Side-chain swaps in a minibinder against an archaeal HIT family protein

A histidine from the triad that gives the HIT family its name lay at the binding site, beside an N-terminal patch of hydrophobic and charged residues. The target was an archaeal member of this family, and the binder was an 86-residue helical miniprotein. All structures were predicted, and every statement about binding rests on their computed interfaces rather than on measurement.

Target sequence: MNDCIFCKIIEKQIPSTIIYEDTVVLGILDINPANKGHVLIIVKNHYPDTITTPEDEFVSVMAATKMIAKATITALGADAYNIIINNGKASGQVIPHLHVHIVPRFPDDGLHLEWPHKKYAEGEIDEIAGKIRGELE

Starting binder sequence: SMSFSEQVQSMVDAAEAADDRGELPEEISDEAVDLGLAQLEKMAAAHGKTAEDLLSALGEDASPEEAEERMELLLRWIALWVMASQ

The two are predicted to dock like this:
């Protein structure tokens, strides 16, 4: 897509620190890392999010993510990591082009991925489960 | 391959298109400015060019005020990348 900055990075019009590349994905270091070694795995074709990405390309993205996560934690001596995909603006997605975050984690690193808890009303959990199952059919 | 001037214009066109759709941040932090400037310097260096060459390319067919506006627009556009990890 002509006006997407990730597309420009993929096309090499904007420099990046590339750690992995194949025909489907580009793996780069984030320029504003949450922790050192923060990786972005970016699908090369422009798809806004997980649901819009073709299954075969999504599988390739996740396979690369798994392989690169192992390399990342080994290189940094980390034994914990987050794999995050933000899909949609409400989740924190800023660029509507599918990318996977790999964030190495360390004890006391100051990162907090915590959210408040919600409660179901009586019967609500079964109603919601039924709705979700109905969309899977 | 694209010349330096063509690549600069391609980036300005992309930033303008994103701005026309309301997709750029109206304000960016000092840190996002610094990171964006560093990326623009790396892009220029990849073509054997300097930051001064970038400013010259932005102002080639423009007033000084237009060149400044284009630079600010590019920085807002690159800030999307900086913000992707927030």
């Amino acid at each position: 897509m002509n006006d997407c900055i990730f597309c420009k990075i993929i096309e090499k019009q904007i420099p990046s620190t590339i750690i992995y590349e194949d025909t489907v994905v580009l793996g780069i270091l984030d320029i504003n890392p949450a922790n050192k070694g923060h990786v972005l795995i970016i699908v090369k074709n422009h798809y806004p999010d997980t649901i819009t990405t073709p299954e075969d390309e999504f599988v390739s993205v996740m396979a690369a993510t798994k392989m690169i996560a192992k390399a990342t934690i080994t290189a940094l001596g980390a034994d914990a990591y987050n794999i995050i995909i933000n899909n949609g603006k409400a989740s924190g997605q800023v660029i509507p082009h599918l990318h996977v975050h790999i964030v190495p984690r360390f004890p006391d690193d100051g990162l907090h991925l915590e959210w408040p808890h919600k409660k179901y009303a009586e019967g609500e959990i079964d109603e919601i489960a039924g709705k979700i199952r109905g969309e899977l059919e | 391959s694209m010349s330096f001037s063509e690549q600069v214009q391609s980036m300005v066109d992309a930033a303008e298109a994103a701005d026309d759709r309301g997709e750029l941040p109206e304000e960016i932090s000092d840190e996002a400015v610094d990171l964006g400037l560093a990326q623009l310097e790396k892009m220029a260096a990849a073509h054997g060019k300097t930051a001064e060459d970038l400013l010259s390319a932005l102002g080639e067919d423009a007033s000084p005020e237009e060149a400044e506006e284009r630079m600010e627009l590019l920085l807002r556009w690159i800030a999307l990348w900086v913000m992707a990890s927030q």

At the start, binder helix 1 ran along target D3, K8, Q13 and I14, and helix 2 met target P15, I31 and N32. Helix 4 set W81 among target I5, F6, I9, I14, S16, I28 and I31, and hydrogen-bonded to target H101 through the backbone of A84. Each trial was made on, and compared with, the best design so far. Swaps always refer to the binder.

The first trial, L35Q, replaced a helix 2 leucine that packed on target N32. Computed binding went down. The glutamine hydrogen-bonded to the backbone of target I31, apparently too little to repay the lost packing.

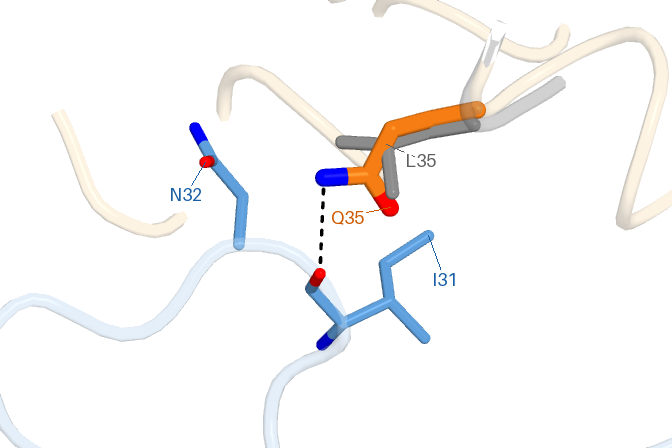
L35Q near target I31 and N32, with the old side chain gray, the new one orange and target residues blue. These views use one predicted model apiece and draw its polar contacts as dashes; the text follows the consensus of the predictions, so the two can differ.

In Q7L+L80Y, the helix 1 glutamine had packed on target Q13 and hydrogen-bonded to its backbone, while the helix 4 leucine had rested on target V94 and I95. The pair was predicted to destabilize the complex severely. No reliable binding arrangement emerged, so contacts offered no explanation.

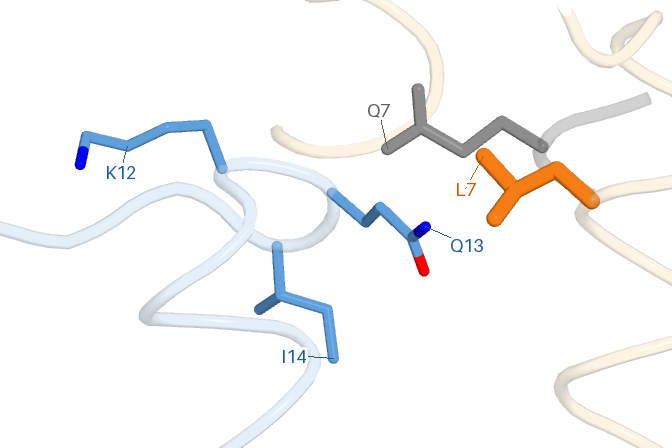
Q7L with target K12, Q13 and I14.

L35F+Q86Y changed the leucine on target N32 and the terminal glutamine, which grazed target N32 and G92. Computed binding fell sharply. F35 packed on target I31, and Y86 made a backbone hydrogen bond to target N86. Binder Q39 and M43 lost their contacts with target I31 and P15, suggesting that helix 2 had been displaced.

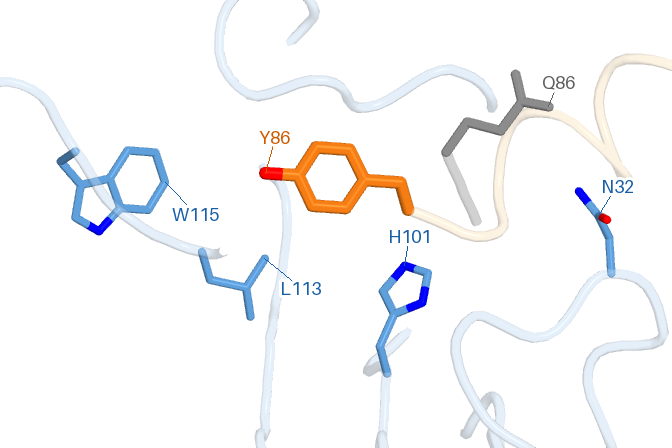
Q86Y with target N32, H101, L113 and W115.

Q7S+V82N altered the glutamine on target Q13 and a helix 4 valine that met target N32 through packing and a backbone hydrogen bond. This was predicted to diminish binding. S7 made no lasting contact and N82 kept only the hydrogen bond, so either loss could have been responsible.

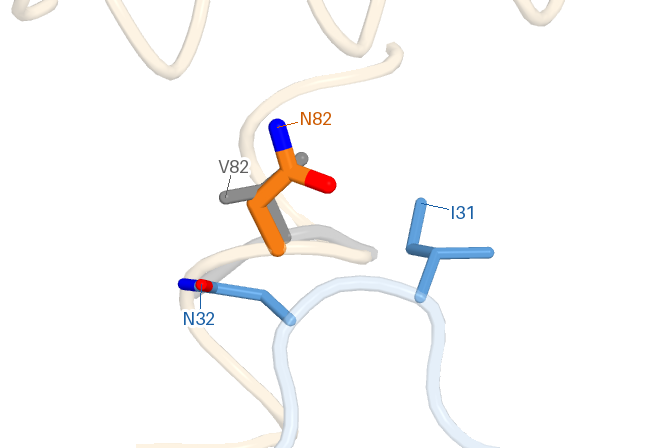
V82N beside target I31 and N32.

A17Y+S85H replaced a helix 1 alanine against target D3 and a helix 4 serine hydrogen-bonded to the backbone of target N32. Together they were predicted to destabilize the complex. Y17 still touched D3, while H85 traded the hydrogen bond for packing on target H38. That trade, or the added bulk at either position, may have been the cost.

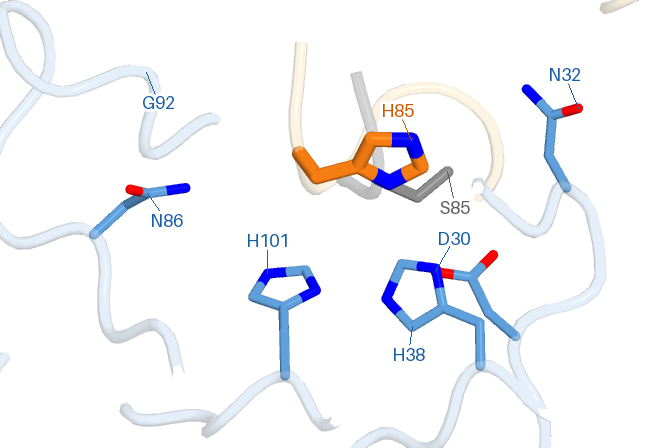
S85H among target D30, N32, H38, N86, G92 and H101.

With S10K, a helix 1 serine that hydrogen-bonded to target K8 became lysine. Computed binding declined. K10 found no steady partner, plausibly because it brought a positive charge near another lysine.

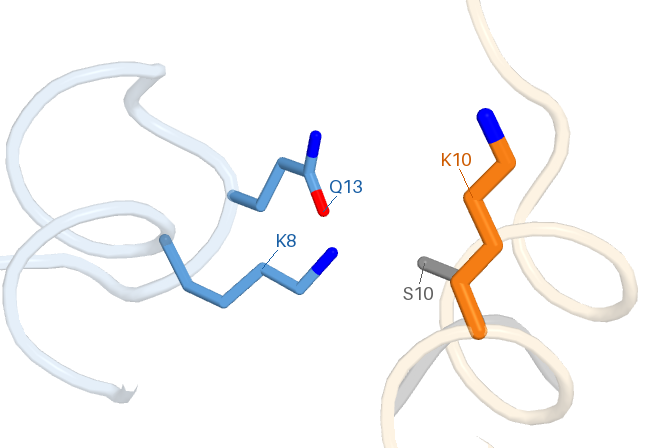
S10K near target K8 and Q13.

A18L enlarged a helix 1 alanine that had no consistent target contact. The swap was predicted to boost binding and was carried forward. L18 packed on target D3, while binder A17 left D3 and W81 left target I14. The longer side chain probably covered the aspartate better, next to its salt bridge with binder R21.

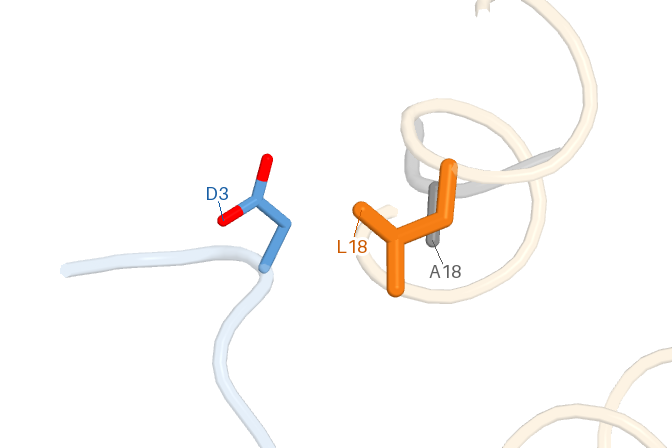
A18L beside target D3.

Q7L was then tried alone, replacing the glutamine that bonded to and packed on target Q13. Computed binding was essentially unchanged, and the swap was not kept. L7 retained the packing, and binder M11 gained contact with target K8. The hydrogen bond thus seemed dispensable, pointing to L80Y as the likelier problem in the earlier pair, although that pair lacked A18L.

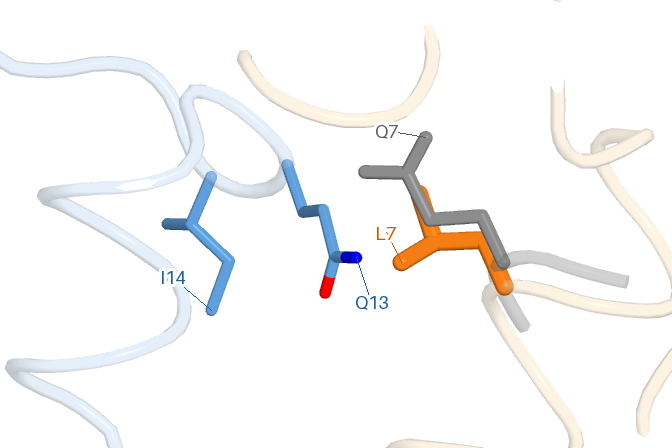
Q7L with target Q13 and I14.

Q39F put an aromatic ring in place of the helix 2 glutamine lying on target I31. It was predicted to diminish binding greatly. F39 packed on target I14 and P15 instead, and binder W81 lost target S16, so the ring may have crowded the tryptophan's pocket.

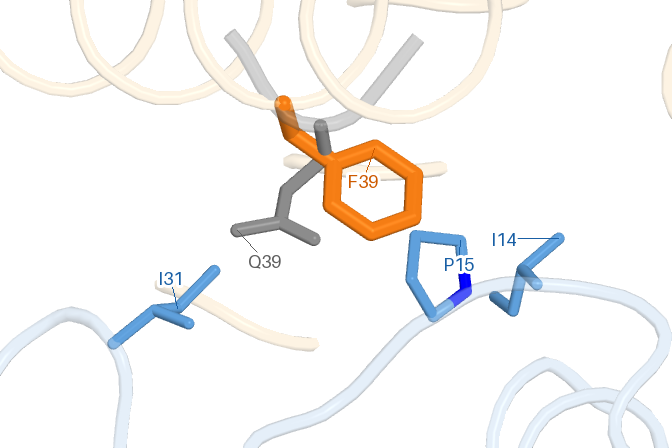
Q39F among target I14, P15 and I31.

L18F+K42Q changed the leucine on target D3 and a helix 2 lysine that packed on target P15. Computed binding dropped steeply. F18 stayed on D3, joined by binder A17, while Q42 only brushed P15. This trial alone could not separate the two effects.

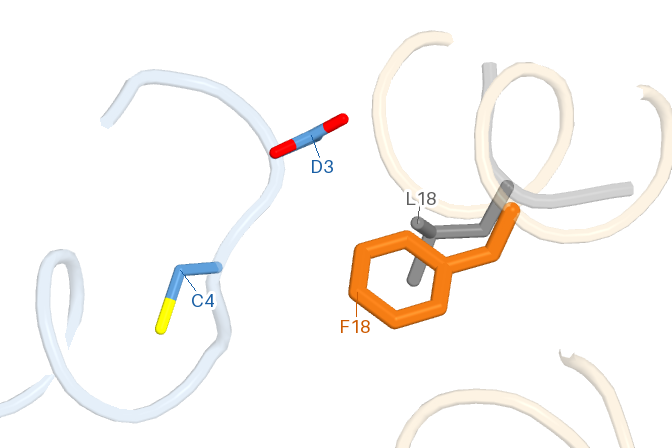
L18F with target D3 and C4.

In M43F+V82N, the helix 2 methionine had packed on target P15 and the valine on target N32. The combination was predicted to destabilize the complex strongly. The binder had no dependable placement, leaving the cause unresolved, though V82N had now appeared in two unfavorable pairs.

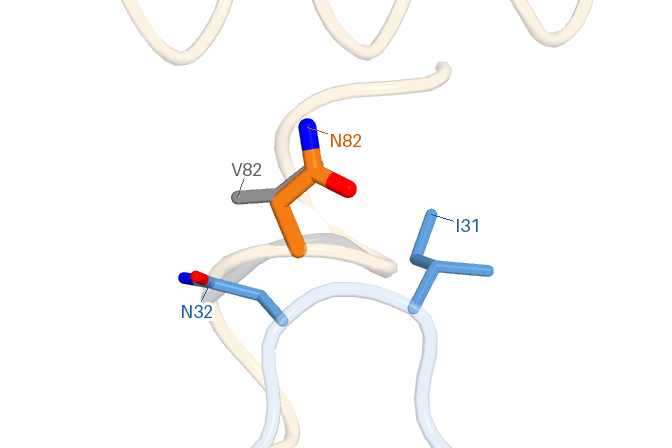
V82N near target I31 and N32.

L18F by itself replaced the leucine covering target D3. Computed binding again went far down. F18 still packed on D3, and binder M11 and W81 gained target I14, so the contacts did not explain the loss. A rigid ring may fit less well than leucine here, and this swap could account for the earlier result with K42Q.

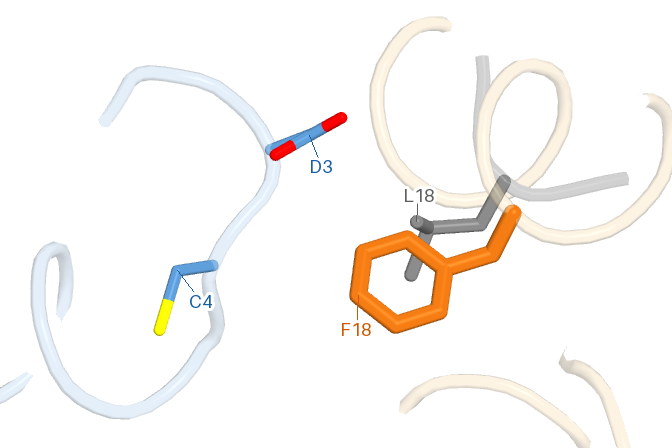
L18F beside target D3 and C4.

A14S added a hydroxyl to a helix 1 alanine packed against target D3. The serine was predicted to diminish binding. It kept that contact and hydrogen-bonded to the backbone of target N2, but the bond perhaps did not offset shielding a polar group from water or serine's weaker helix preference.

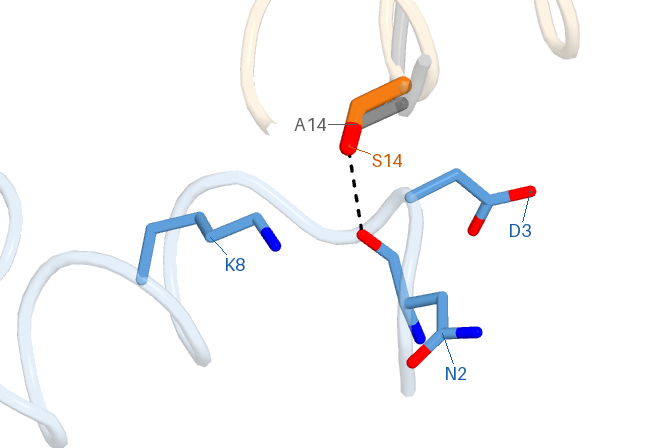
A14S with target N2, D3 and K8.

L80D introduced a charge where leucine lay on target V94 and I95. A large fall in computed binding followed. D80 still touched both residues, which likely forced a carboxylate against hydrocarbon that could not replace its hydration.

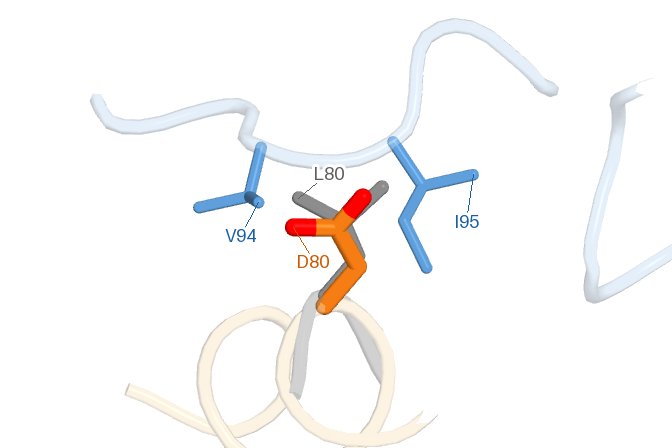
L80D against target V94 and I95.

M83F exchanged a helix 4 methionine on target V94 for phenylalanine. This was predicted to destabilize the complex. The ring reached the same valine, so contacts gave no clear reason, though methionine's flexibility may have allowed a closer fit.

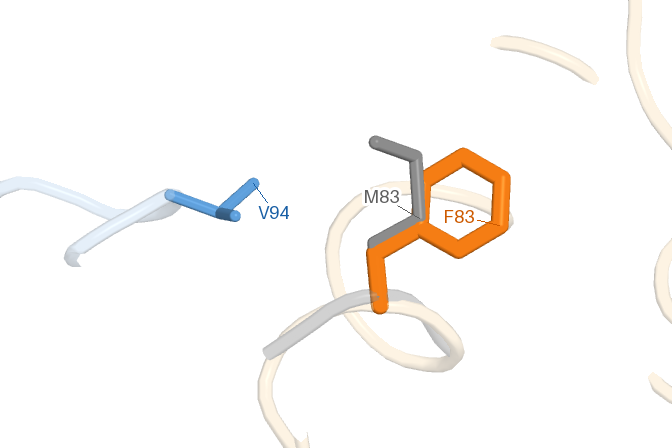
M83F beside target V94.

A14I+I78L changed the alanine on target D3 and a helix 4 isoleucine on target I5. Computed binding went down markedly. Binder I14 still met D3, but L78 hardly reached target I5 and I14. Binder Q7 lost its packing on target Q13, S10 its bond to target K8, and W77 its bond to the D3 backbone. Extra bulk at position 14 may have pushed the surfaces apart, though neither swap was tested alone.

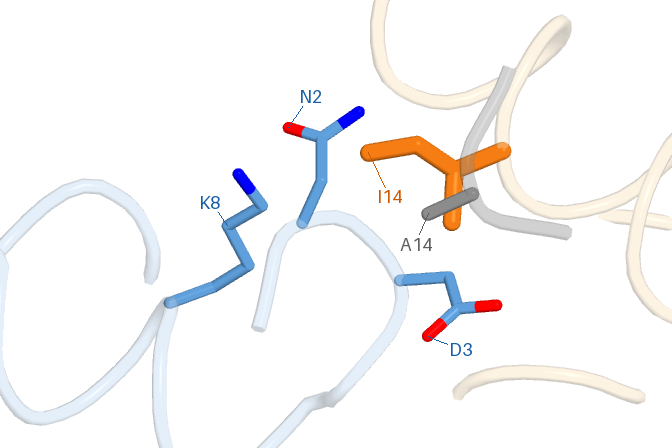
A14I with target N2, D3 and K8.

L35F, now alone, replaced the leucine on target N32. It was predicted to diminish binding. F35 moved to target I31, apparently displacing binder Q39, and A84 lost its bond to target H101. New packing by binder W81, A84 and S85 evidently did not compensate. Like glutamine, phenylalanine had given up the N32 contact.

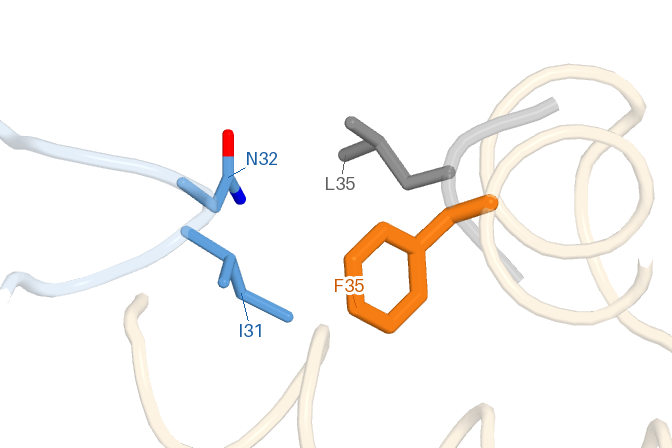
L35F between target I31 and N32.

W77Y replaced a helix 4 tryptophan that hydrogen-bonded to the backbone of target D3 and packed on target I5, K8 and I14. The tyrosine was predicted to stabilize the complex and was retained. It bonded to the backbone at both D3 and I5 and packed on D3, I5 and K8. Binder M11 and W81 picked up target I14, while W81 left I5. A smaller ring with a hydroxyl, able to donate and accept hydrogen bonds, probably suited this stretch of backbone better.

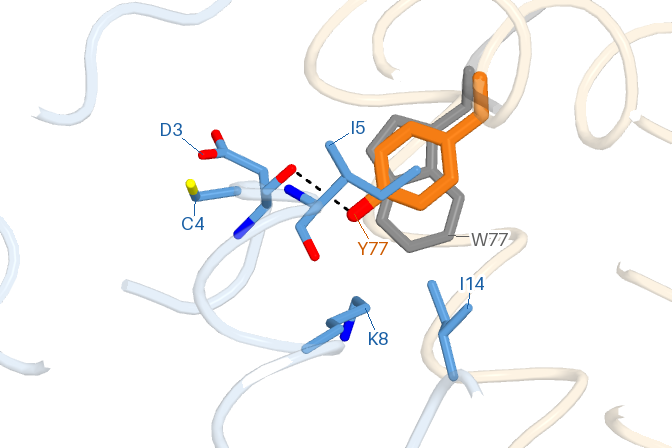
W77Y among target D3, C4, I5, K8 and I14.

Q7T+M11L changed two helix 1 residues, the glutamine on target Q13 and the methionine then packing on target K8 and I14. Computed binding went up, and both swaps were kept. T7 packed on Q13 without the hydrogen bond, and L11 preserved the methionine's contacts. Binder M2 now packed on Q13, S10 bonded to it, and S85 bonded to target D30, while Y77 left K8. The more compact pair may have let helix 1 settle closer, but neither could be credited separately.

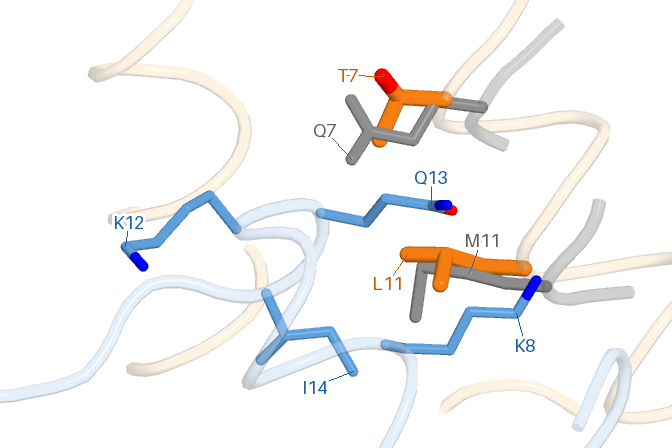
Q7T+M11L with target K8, K12, Q13 and I14.

The best design overall carried Q7T+M11L+A18L+W77Y. Its modelled interface was confident, and it was predicted to bind far better than the starting design.

Final binder sequence: SMSFSETVQSLVDAAEALDDRGELPEEISDEAVDLGLAQLEKMAAAHGKTAEDLLSALGEDASPEEAEERMELLLRYIALWVMASQ

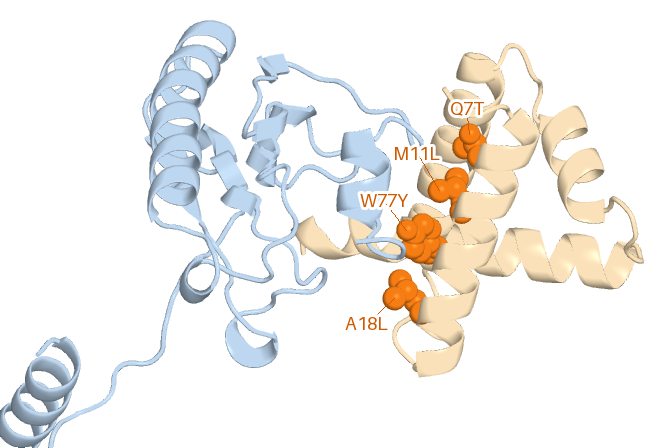
The final complex, with the target pale blue, the binder pale orange and side chains that differ from the start as orange spheres.

The predictions favored a binder that surrounded target D3 with a small alanine at position 14, leucine at 18 and a salt-bridging arginine at 21, while tyrosine at 77 bonded to the nearby backbone. Binder W81 filled the central hydrophobic patch, although neither it nor R21 was varied. Along target K8, Q13 and I14, the preferred combination was threonine at 7, serine at 10 and leucine at 11. Leucine at 35 suited target N32, glutamine at 39 suited target I31 and P15, and nonpolar L80 and M83 suited the V94 and I95 surface. The predictions disfavored phenylalanine at 18, 35, 39 and 83, lysine facing target K8, and a negative charge at 80. Polar swaps at 14 and 35 also lowered computed binding despite forming new hydrogen bonds.